# Side-chain substitutions in an antibody Fv modelled against a DUF222 protein

The target is a DUF222 domain-containing protein from Pseudoclavibacter, or possibly one domain of it.

Target sequence: MSPDIVAARDALHIARLMRAEYLLGVNDAVLTIDDVIRSSRQPARSPLRRIQLRQLLMAQTGTGPKGADLTIERMFDLLELRRPPKRPTIAWLLDERAGGVRLRAFLDARTTSSEPPWPQWPYETTRGKSQ

Starting Fv, numbered sequentially along each chain: VH: EVQLVQSGAEVKKPGASVKVSCKASGYKSTSGAFYWVRQAPGQGLEWIGEIYIRDGYTNFNEKFKSRATLTVDTSTSTAYLELSSLRSEDTAVYYCARLLPFAYWGQGTLVTVSS VL: DIQMTQSPSSLSASVGDRVTITCKASQNIDEFLAWFQQKPGKAPKGLIYSEDKLFSGVPSRFSGSGSGTDFTLTISSLQPEDFATYYCQQDYTLPYTFGQGTKVEIK

Predicted complex (target, then binder):
Amino acid sequence: MSPDIVAARDALHIARLMRAEYLLGVNDAVLTIDDVIRSSRQPARSPLRRIQLRQLLMAQTGTGPKGADLTIERMFDLLELRRPPKRPTIAWLLDERAGGVRLRAFLDARTTSSEPPWPQWPYETTRGKSQ
Amino acid sequence: EVQLVQSGAEVKKPGASVKVSCKASGYKSTSGAFYWVRQAPGQGLEWIGEIYIRDGYTNFNEKFKSRATLTVDTSTSTAYLELSSLRSEDTAVYYCARLLPFAYWGQGTLVTVSS
Amino acid sequence: DIQMTQSPSSLSASVGDRVTITCKASQNIDEFLAWFQQKPGKAPKGLIYSEDKLFSGVPSRFSGSGSGTDFTLTISSLQPEDFATYYCQQDYTLPYTFGQGTKVEIK
């Protein structure tokens, strides 16, 4: 087997292990789904971006397939999408070309709270805006 | 309440190895990672590496990668750092930690390397 | 590796003072900046993560601000238990790196 094929296979295996560990962290209530979304923005944890939103929602204790699907449908309704993706991922959610509207819709679809997880969610970090 | 309890202080000669343990209690999860950090006397903090509990996946600071071994015993919730080929500059307090960022810290293990 | 540079290296302050510590990253780290407090002979304790979020149980007199490369820890009214060394730390990319520390001393 060529070194290039072996290296690609090992990278895919490591990526799969990372995703599984974070989803189990959510299931064990060690991590929130917001912690996973935030962590996926770190270069070292970019494999997390391939996690499907359905998987992420279902990892939470108490959220089954129906609850996850309803949340995703509500998010799509808020975005007014004519042809929504079949399996939206964290990468789709974080796509900067959407200007943050997908993250906002996902937050709104999940919660009754309107407070963002951090200031200037979803894309801007505060630069000490009131230093 | 999460608690991390580390093994006792060690005195080693240059060229030897040391193995530091870190036992987690008050915490039943079989997921996440143990993180290892050291602090030389009068110095700042230096990340050594991390190990994921469920599958043993590791990331290392390249500085330590050739000499450091991380393991975890899931049945006892205990992580281990082994550092080989010890030098005097490896004299430090070694900490384990959990959760990103490092939210819970062990009490530290002083490793002294002297001839 | 991302270098984290703290200022000042040390400072003297009185109980009740407003204390400001800065941390500069050698490249953009977005909001992936944490602050830790360490007292002599003790392990570090988490204060702030994700630039401005308080760890559970941390008093509200601690606050964080900044983004990108320039970050600030503020203690609004210094208390006797706050005399310690403070470290910033980035978890944007491996290896995780810490600032060199800022010692806050009485007087």

All structures are computer models, and all binding effects are predicted from them rather than measured.

## 1. Heavy-chain D55S + L100E

Owing to heavy-chain D55S + L100E, the predicted complex strengthens greatly, and this mutant becomes the running best. The starting Fv has no reliable binding orientation, whereas the mutant settles into one. Ser55 in CDR-H2 rests against target Leu17 and forms a backbone hydrogen bond to target Glu21. Glu100 in CDR-H3 hydrogen-bonds to target Tyr22 and Ser39 and lies against Tyr22 and Leu31. Removing an acid near Glu21 and offering an acceptor to two hydroxyls may both help.

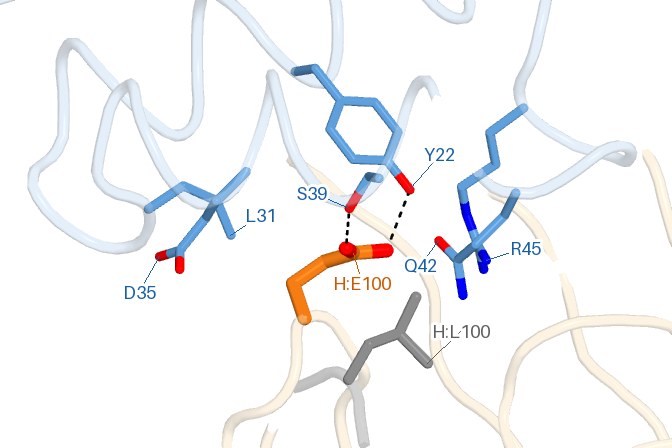
Heavy-chain L100E, with the old side chain in gray, the new one in orange, and target residues including Tyr22, Leu31, Ser39 and Arg45 in blue. Each close-up shows one of several predicted models, with close polar atoms joined by dashes; only those that persist from model to model count as bonds in the text.

## 2. Heavy-chain E50Y + light-chain S50D

If the binder undergoes heavy-chain E50Y + light-chain S50D, its complex is expected to form far less readily, so neither is kept. Heavy-chain Glu50 in CDR-H2 forms a salt bridge with target Arg45, and light-chain Ser50 in CDR-L2 hydrogen-bonds to target Arg38. The mutant cannot be placed reliably. Trading the salt bridge for a bulky neutral ring is a plausible cause, though the aspartate may contribute.

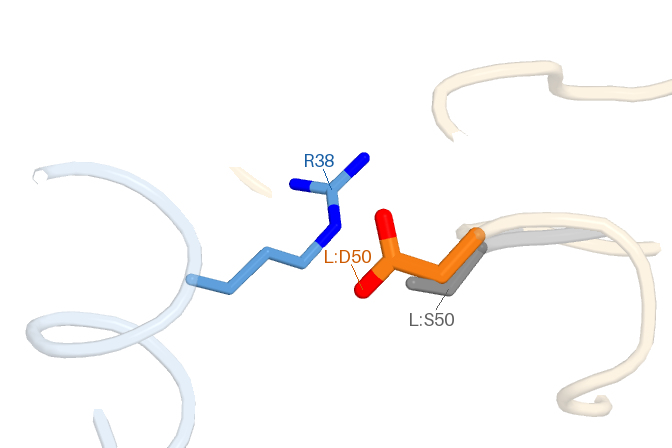
Light-chain S50D near target Arg38, with the mutant superimposed on the earlier pose.

## 3. Heavy-chain E100K + light-chain Y96D

Computationally, the binder carrying heavy-chain E100K + light-chain Y96D binds very unfavorably compared with the running best, which stands. No dependable pose remains. Lysine cannot accept the hydrogen bonds that Glu100 receives from target Tyr22 and Ser39, and it probably brings positive charge near target Arg45. In CDR-L3, the shorter aspartate replaces a tyrosine that hydrogen-bonds to that arginine.

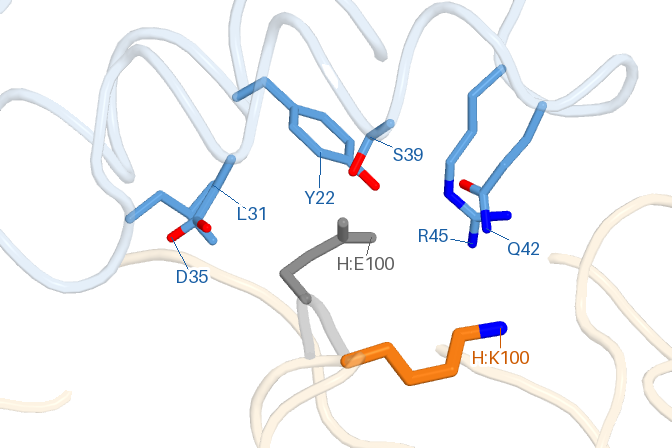
Heavy-chain E100K among target residues including Tyr22, Ser39 and Arg45.

## 4. Heavy-chain S31R + light-chain Y96Q

Predicted affinity after heavy-chain S31R + light-chain Y96Q stands below that of the running best, and both are dropped. Ser31 in CDR-H1 touches target Leu24 and hydrogen-bonds to the Gly25 backbone. Arg31 instead forms a salt bridge with target Asp28, while heavy-chain Ser29 loses its hold on that aspartate. Gln96 only grazes target Arg45, without the former hydrogen bond. Light-chain Glu31 gains contact with target Arg38, but heavy-chain Glu100 leaves target Leu31. The new salt bridge apparently fails to repay these losses.

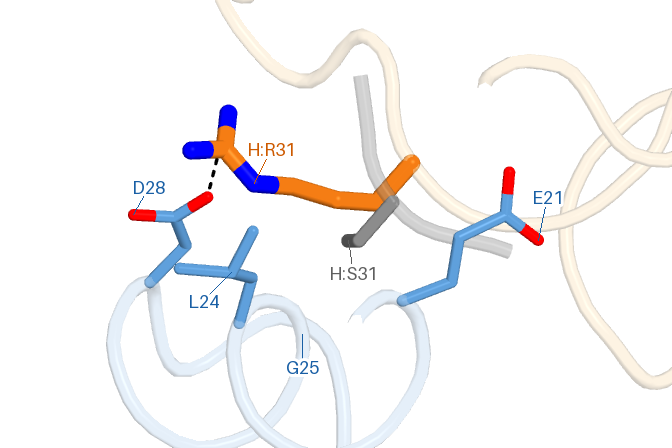
Heavy-chain S31R near target Leu24, Gly25 and Asp28.

## 5. Heavy-chain R54V + light-chain E31D

Against the target, the heavy-chain R54V + light-chain E31D mutant is predicted to perform better than the running best, which it replaces. Val54 in CDR-H2 keeps the arginine's backbone hydrogen bond and side-chain contact with target Glu21, but gives up Leu24. Asp31 in CDR-L1 preserves the salt bridge to target Arg41. Heavy-chain Gly32 also gains a backbone hydrogen bond to Glu21. Shorter, less flexible side chains may hold the main contacts at a lower entropic cost.

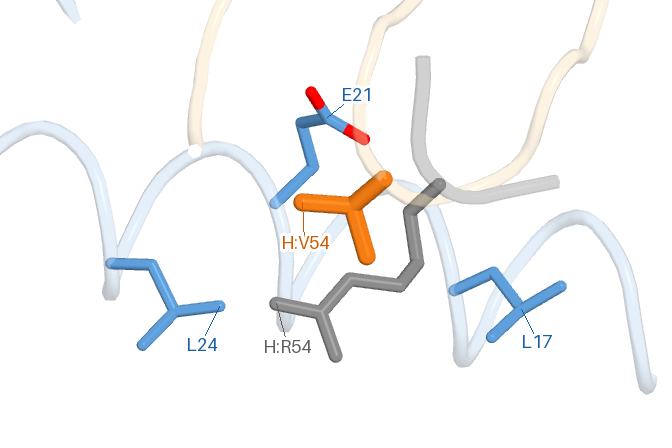
Heavy-chain R54V beside target Leu17, Glu21 and Leu24.

## 6. Light-chain Y92A + L94F

With light-chain Y92A + L94F, the modelled complex seems much more loosely bound, and the pair is discarded. Both positions lie in CDR-L3 and face a target loop. Tyr92 covers target Pro43, whereas alanine only brushes Gln42 and Pro43. Phe94 meets target Ala44, as leucine does. Aromatic rings stack well on proline, so losing that surface is the more visible explanation, although the larger Phe94 may also fit poorly.

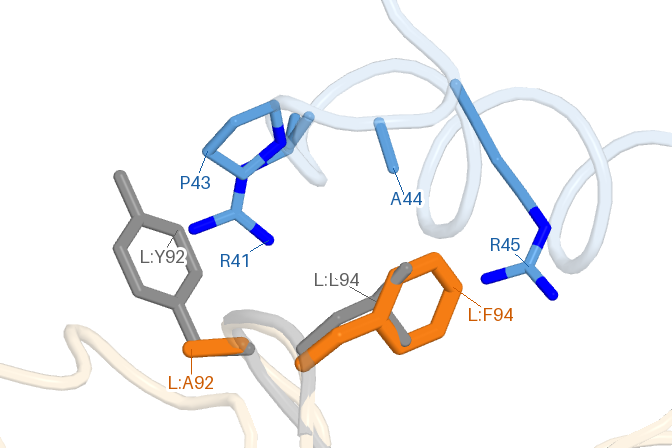
Light-chain Y92A + L94F alongside target Arg41, Pro43, Ala44 and Arg45.

## 7. Heavy-chain Y52D + light-chain F32I

Owing to heavy-chain Y52D + light-chain F32I, the predicted complex weakens sharply, leaving the running best in place. Tyr52 in CDR-H2 lies against target Glu21 and Tyr22 and hydrogen-bonds to Tyr22 and Arg45. Phe32 in CDR-L1 spans target Arg38, Arg41 and Gln42. Without these rings the model finds no convincing pose, perhaps because flat faces suit long side chains and because Asp52 would approach the acidic Glu21.

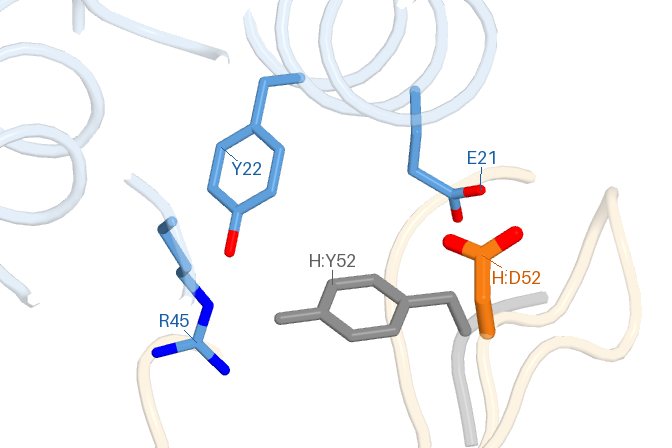
Heavy-chain Y52D near target Glu21, Tyr22 and Arg45, with the mutant superimposed on the earlier pose.

## 8. Heavy-chain S55K + light-chain Y92F

If the binder undergoes heavy-chain S55K + light-chain Y92F, its complex is expected to form less readily, so the mutant is set aside. Lys55 retains the serine's contacts and leans on target Glu21 without forming a salt bridge. Phe92 still covers target Pro43, and light-chain Ser50 gains packing against target Arg38. However, heavy-chain Val54 shifts its side-chain contact from Glu21 to Leu24, and heavy-chain Gly32 loses its hydrogen bond to Glu21. The longer lysine may disturb the loops around this glutamate.

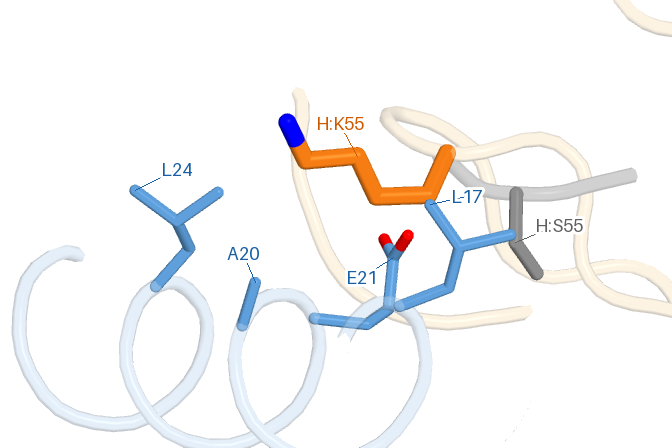
Heavy-chain S55K near target Leu17, Ala20, Glu21 and Leu24.

## 9. Heavy-chain Y52I + light-chain D91S

Computationally, the binder carrying heavy-chain Y52I + light-chain D91S binds unfavorably compared with the running best and is not retained. Ile52 touches target Glu21 but no longer reaches Tyr22 or Arg45, and heavy-chain Ser55 loses its backbone hydrogen bond to Glu21. Ser91 in CDR-L3 keeps the backbone hydrogen bond to target Gln42 but cannot reproduce the aspartate's salt bridge with Arg38. Light-chain Asp31 engages Arg38 instead, seemingly without full compensation.

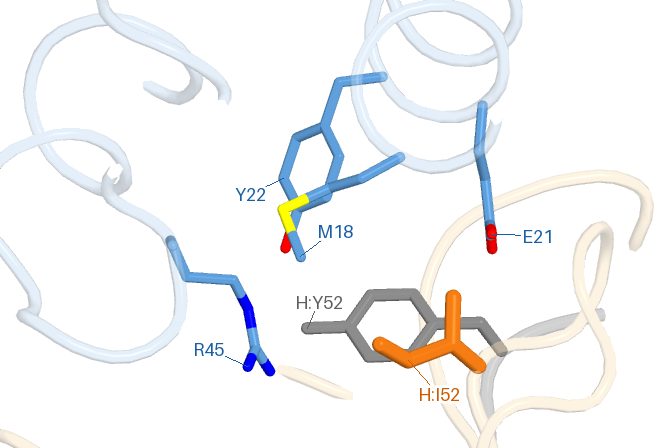
Heavy-chain Y52I among target Met18, Glu21, Tyr22 and Arg45.

## 10. Heavy-chain Y52F + light-chain Y96W

Predicted affinity after heavy-chain Y52F + light-chain Y96W stands above that of the running best, and both are carried forward. Phe52 gives up the tyrosine's hydrogen bonds but nestles against target Glu21, Tyr22 and Arg45. Trp96 loses the hydrogen bond to Arg45 and only skims it and Gln42. The two hydroxyls thus appear dispensable when aromatic rings remain. The contacts do not clearly explain the gain, nor which substitution provides it.

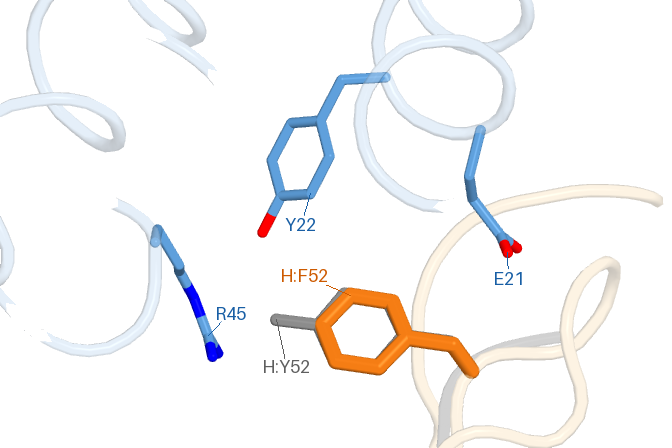
Heavy-chain Y52F beside target Glu21, Tyr22 and Arg45.

## 11. Heavy-chain F52D + light-chain W96Y

Against the target, the heavy-chain F52D + light-chain W96Y mutant is predicted to perform far worse than the running best and is rejected. Asp52 forms a salt bridge with target Arg45, but sits close to the like-charged Glu21 and lacks the ring's packing. Tyr96 recovers its hydrogen bond to Arg45. Because earlier running bests accommodate that tyrosine, the aspartate is the likelier cause.

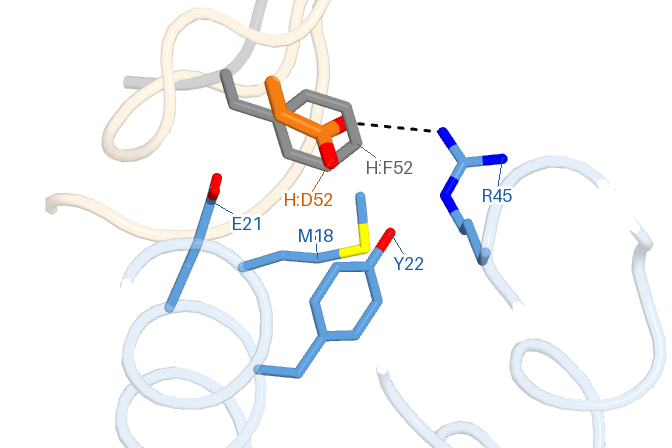
Heavy-chain F52D among target Met18, Glu21, Tyr22 and Arg45.

## 12. Heavy-chain Y35V + I53H

With heavy-chain Y35V + I53H, the modelled complex seems more loosely bound, so the running best is unchanged. Tyr35 in CDR-H1 makes marginal contact with target Arg45, and valine makes no consistent contact. His53 in CDR-H2 keeps the isoleucine's backbone hydrogen bond to target Glu21, while heavy-chain Leu99 parts from target Val30. These small changes explain little, though the original residues may support the loop conformations.

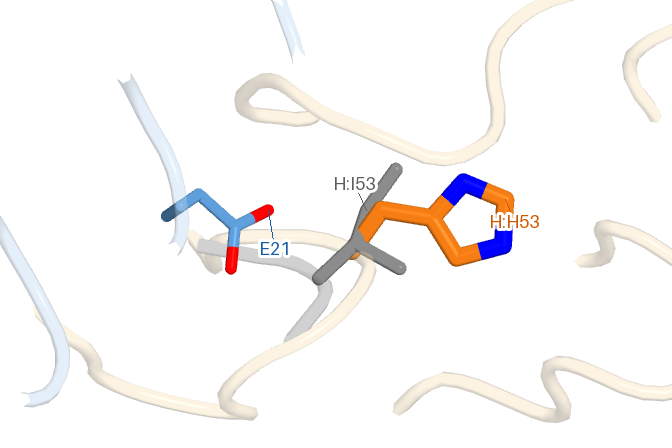
Heavy-chain I53H next to target Glu21.

## 13. Heavy-chain S55N + light-chain F32D

Owing to heavy-chain S55N + light-chain F32D, the predicted complex weakens markedly, and neither is adopted. The binding orientation becomes uncertain. Aspartate might seem suited to target Arg38 and Arg41, but it probably cannot replace the broad surface that Phe32 offers them and Gln42. Asn55 may also fit less well than serine between target Leu17 and Glu21.

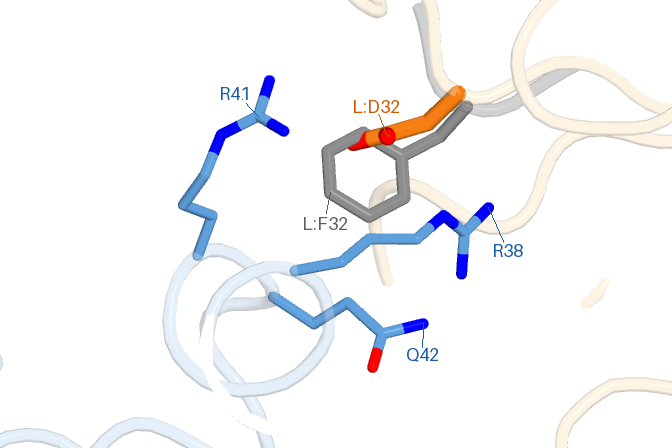
Light-chain F32D near target Arg38, Arg41 and Gln42, with the mutant superimposed on the earlier pose.

## 14. Heavy-chain E100L + light-chain D91L

If the binder undergoes heavy-chain E100L + light-chain D91L, its complex is expected to form less readily, and both acids stay. In the running best, Glu100 hydrogen-bonds to target Tyr22 and Ser39 and also forms a salt bridge with Arg45. Leu100 scarcely contacts Tyr22 and Ser39. Leu91 retains the backbone hydrogen bond to target Gln42 but loses the salt bridge to Arg38, which light-chain Asp31 again takes up. Nonpolar side chains appear ill suited to these polar partners.

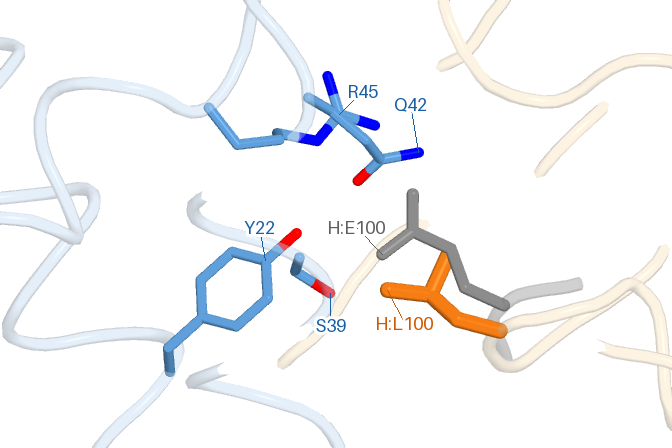
Heavy-chain E100L among target Tyr22, Ser39, Gln42 and Arg45.

## 15. Heavy-chain S31N + light-chain F32R

Computationally, the binder carrying heavy-chain S31N + light-chain F32R binds very unfavorably compared with the running best and is discarded. Asn31 touches target Leu24, as serine does. Arg32 keeps contact with target Gln42 and hydrogen-bonds to the Arg38 backbone, but brings positive charge close to that arginine. The salt bridges from light-chain Asp31 to target Arg41 and from light-chain Asp91 to target Arg38 both vanish, suggesting that Arg32 disrupts the surrounding charge pairing.

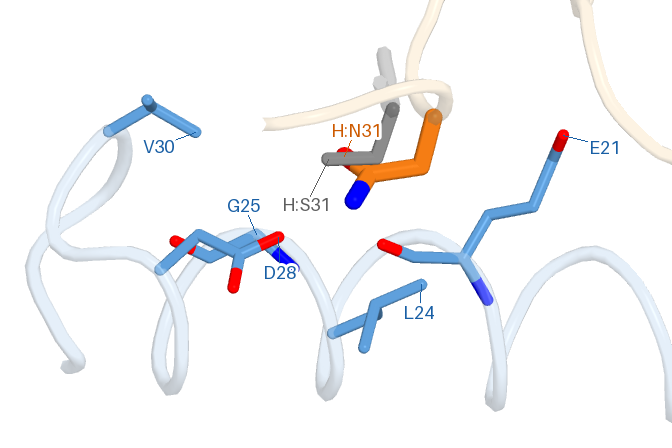
Heavy-chain S31N near target Glu21, Leu24, Gly25 and Asp28.

## What the predictions favor

The best design overall is mutant 10, which carries heavy-chain Y52F + R54V + D55S + L100E and light-chain E31D + Y96W. Its interface is modelled with confidence, and it is predicted to bind far better than the starting Fv.

Final sequence: VH: EVQLVQSGAEVKKPGASVKVSCKASGYKSTSGAFYWVRQAPGQGLEWIGEIFIVSGYTNFNEKFKSRATLTVDTSTSTAYLELSSLRSEDTAVYYCARLEPFAYWGQGTLVTVSS VL: DIQMTQSPSSLSASVGDRVTITCKASQNIDDFLAWFQQKPGKAPKGLIYSEDKLFSGVPSRFSGSGSGTDFTLTISSLQPEDFATYYCQQDYTLPWTFGQGTKVEIK

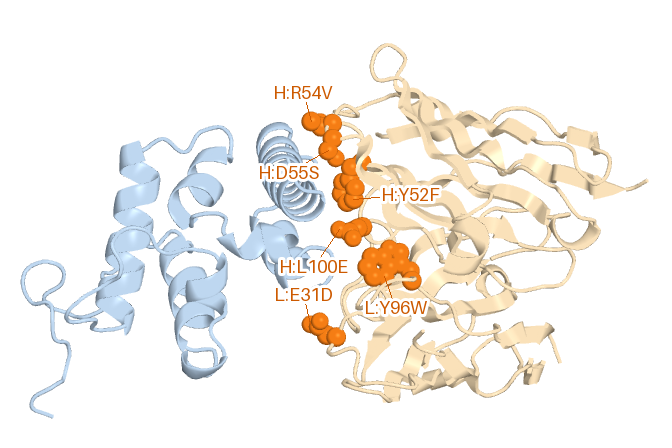
The final complex, with the target in pale blue, the binder in pale orange, and side chains that differ from the start as orange spheres.

Because the substitutions come in pairs, individual preferences remain inferences. Along the target helix bearing Glu21, the predictions favor an aromatic ring at heavy-chain position 52 and compact, neutral side chains at 54 and 55, with the backbone of heavy-chain residues 32 and 53 to 55 hydrogen-bonded to that glutamate. Serine is preferred at heavy-chain position 31, beside target Leu24.

The target's arginines call for well-placed acids: heavy-chain Glu50 and Glu100 for Arg45, light-chain Asp30 and Asp31 for Arg41, and light-chain Asp91 for Arg38. Glu100 also satisfies the hydroxyls of target Tyr22 and Ser39. Rings complete the interface, with light-chain Phe32 across target Arg38, Arg41 and Gln42, light-chain Tyr92 over target Pro43, and an aromatic residue at light-chain position 96.

The predictions disfavor exchanging these rings for small or charged side chains, neutralizing the paired acids, and placing like charges beside target Glu21 or the arginines. A new salt bridge does not appear to be worth the loss of established packing and hydrogen bonds.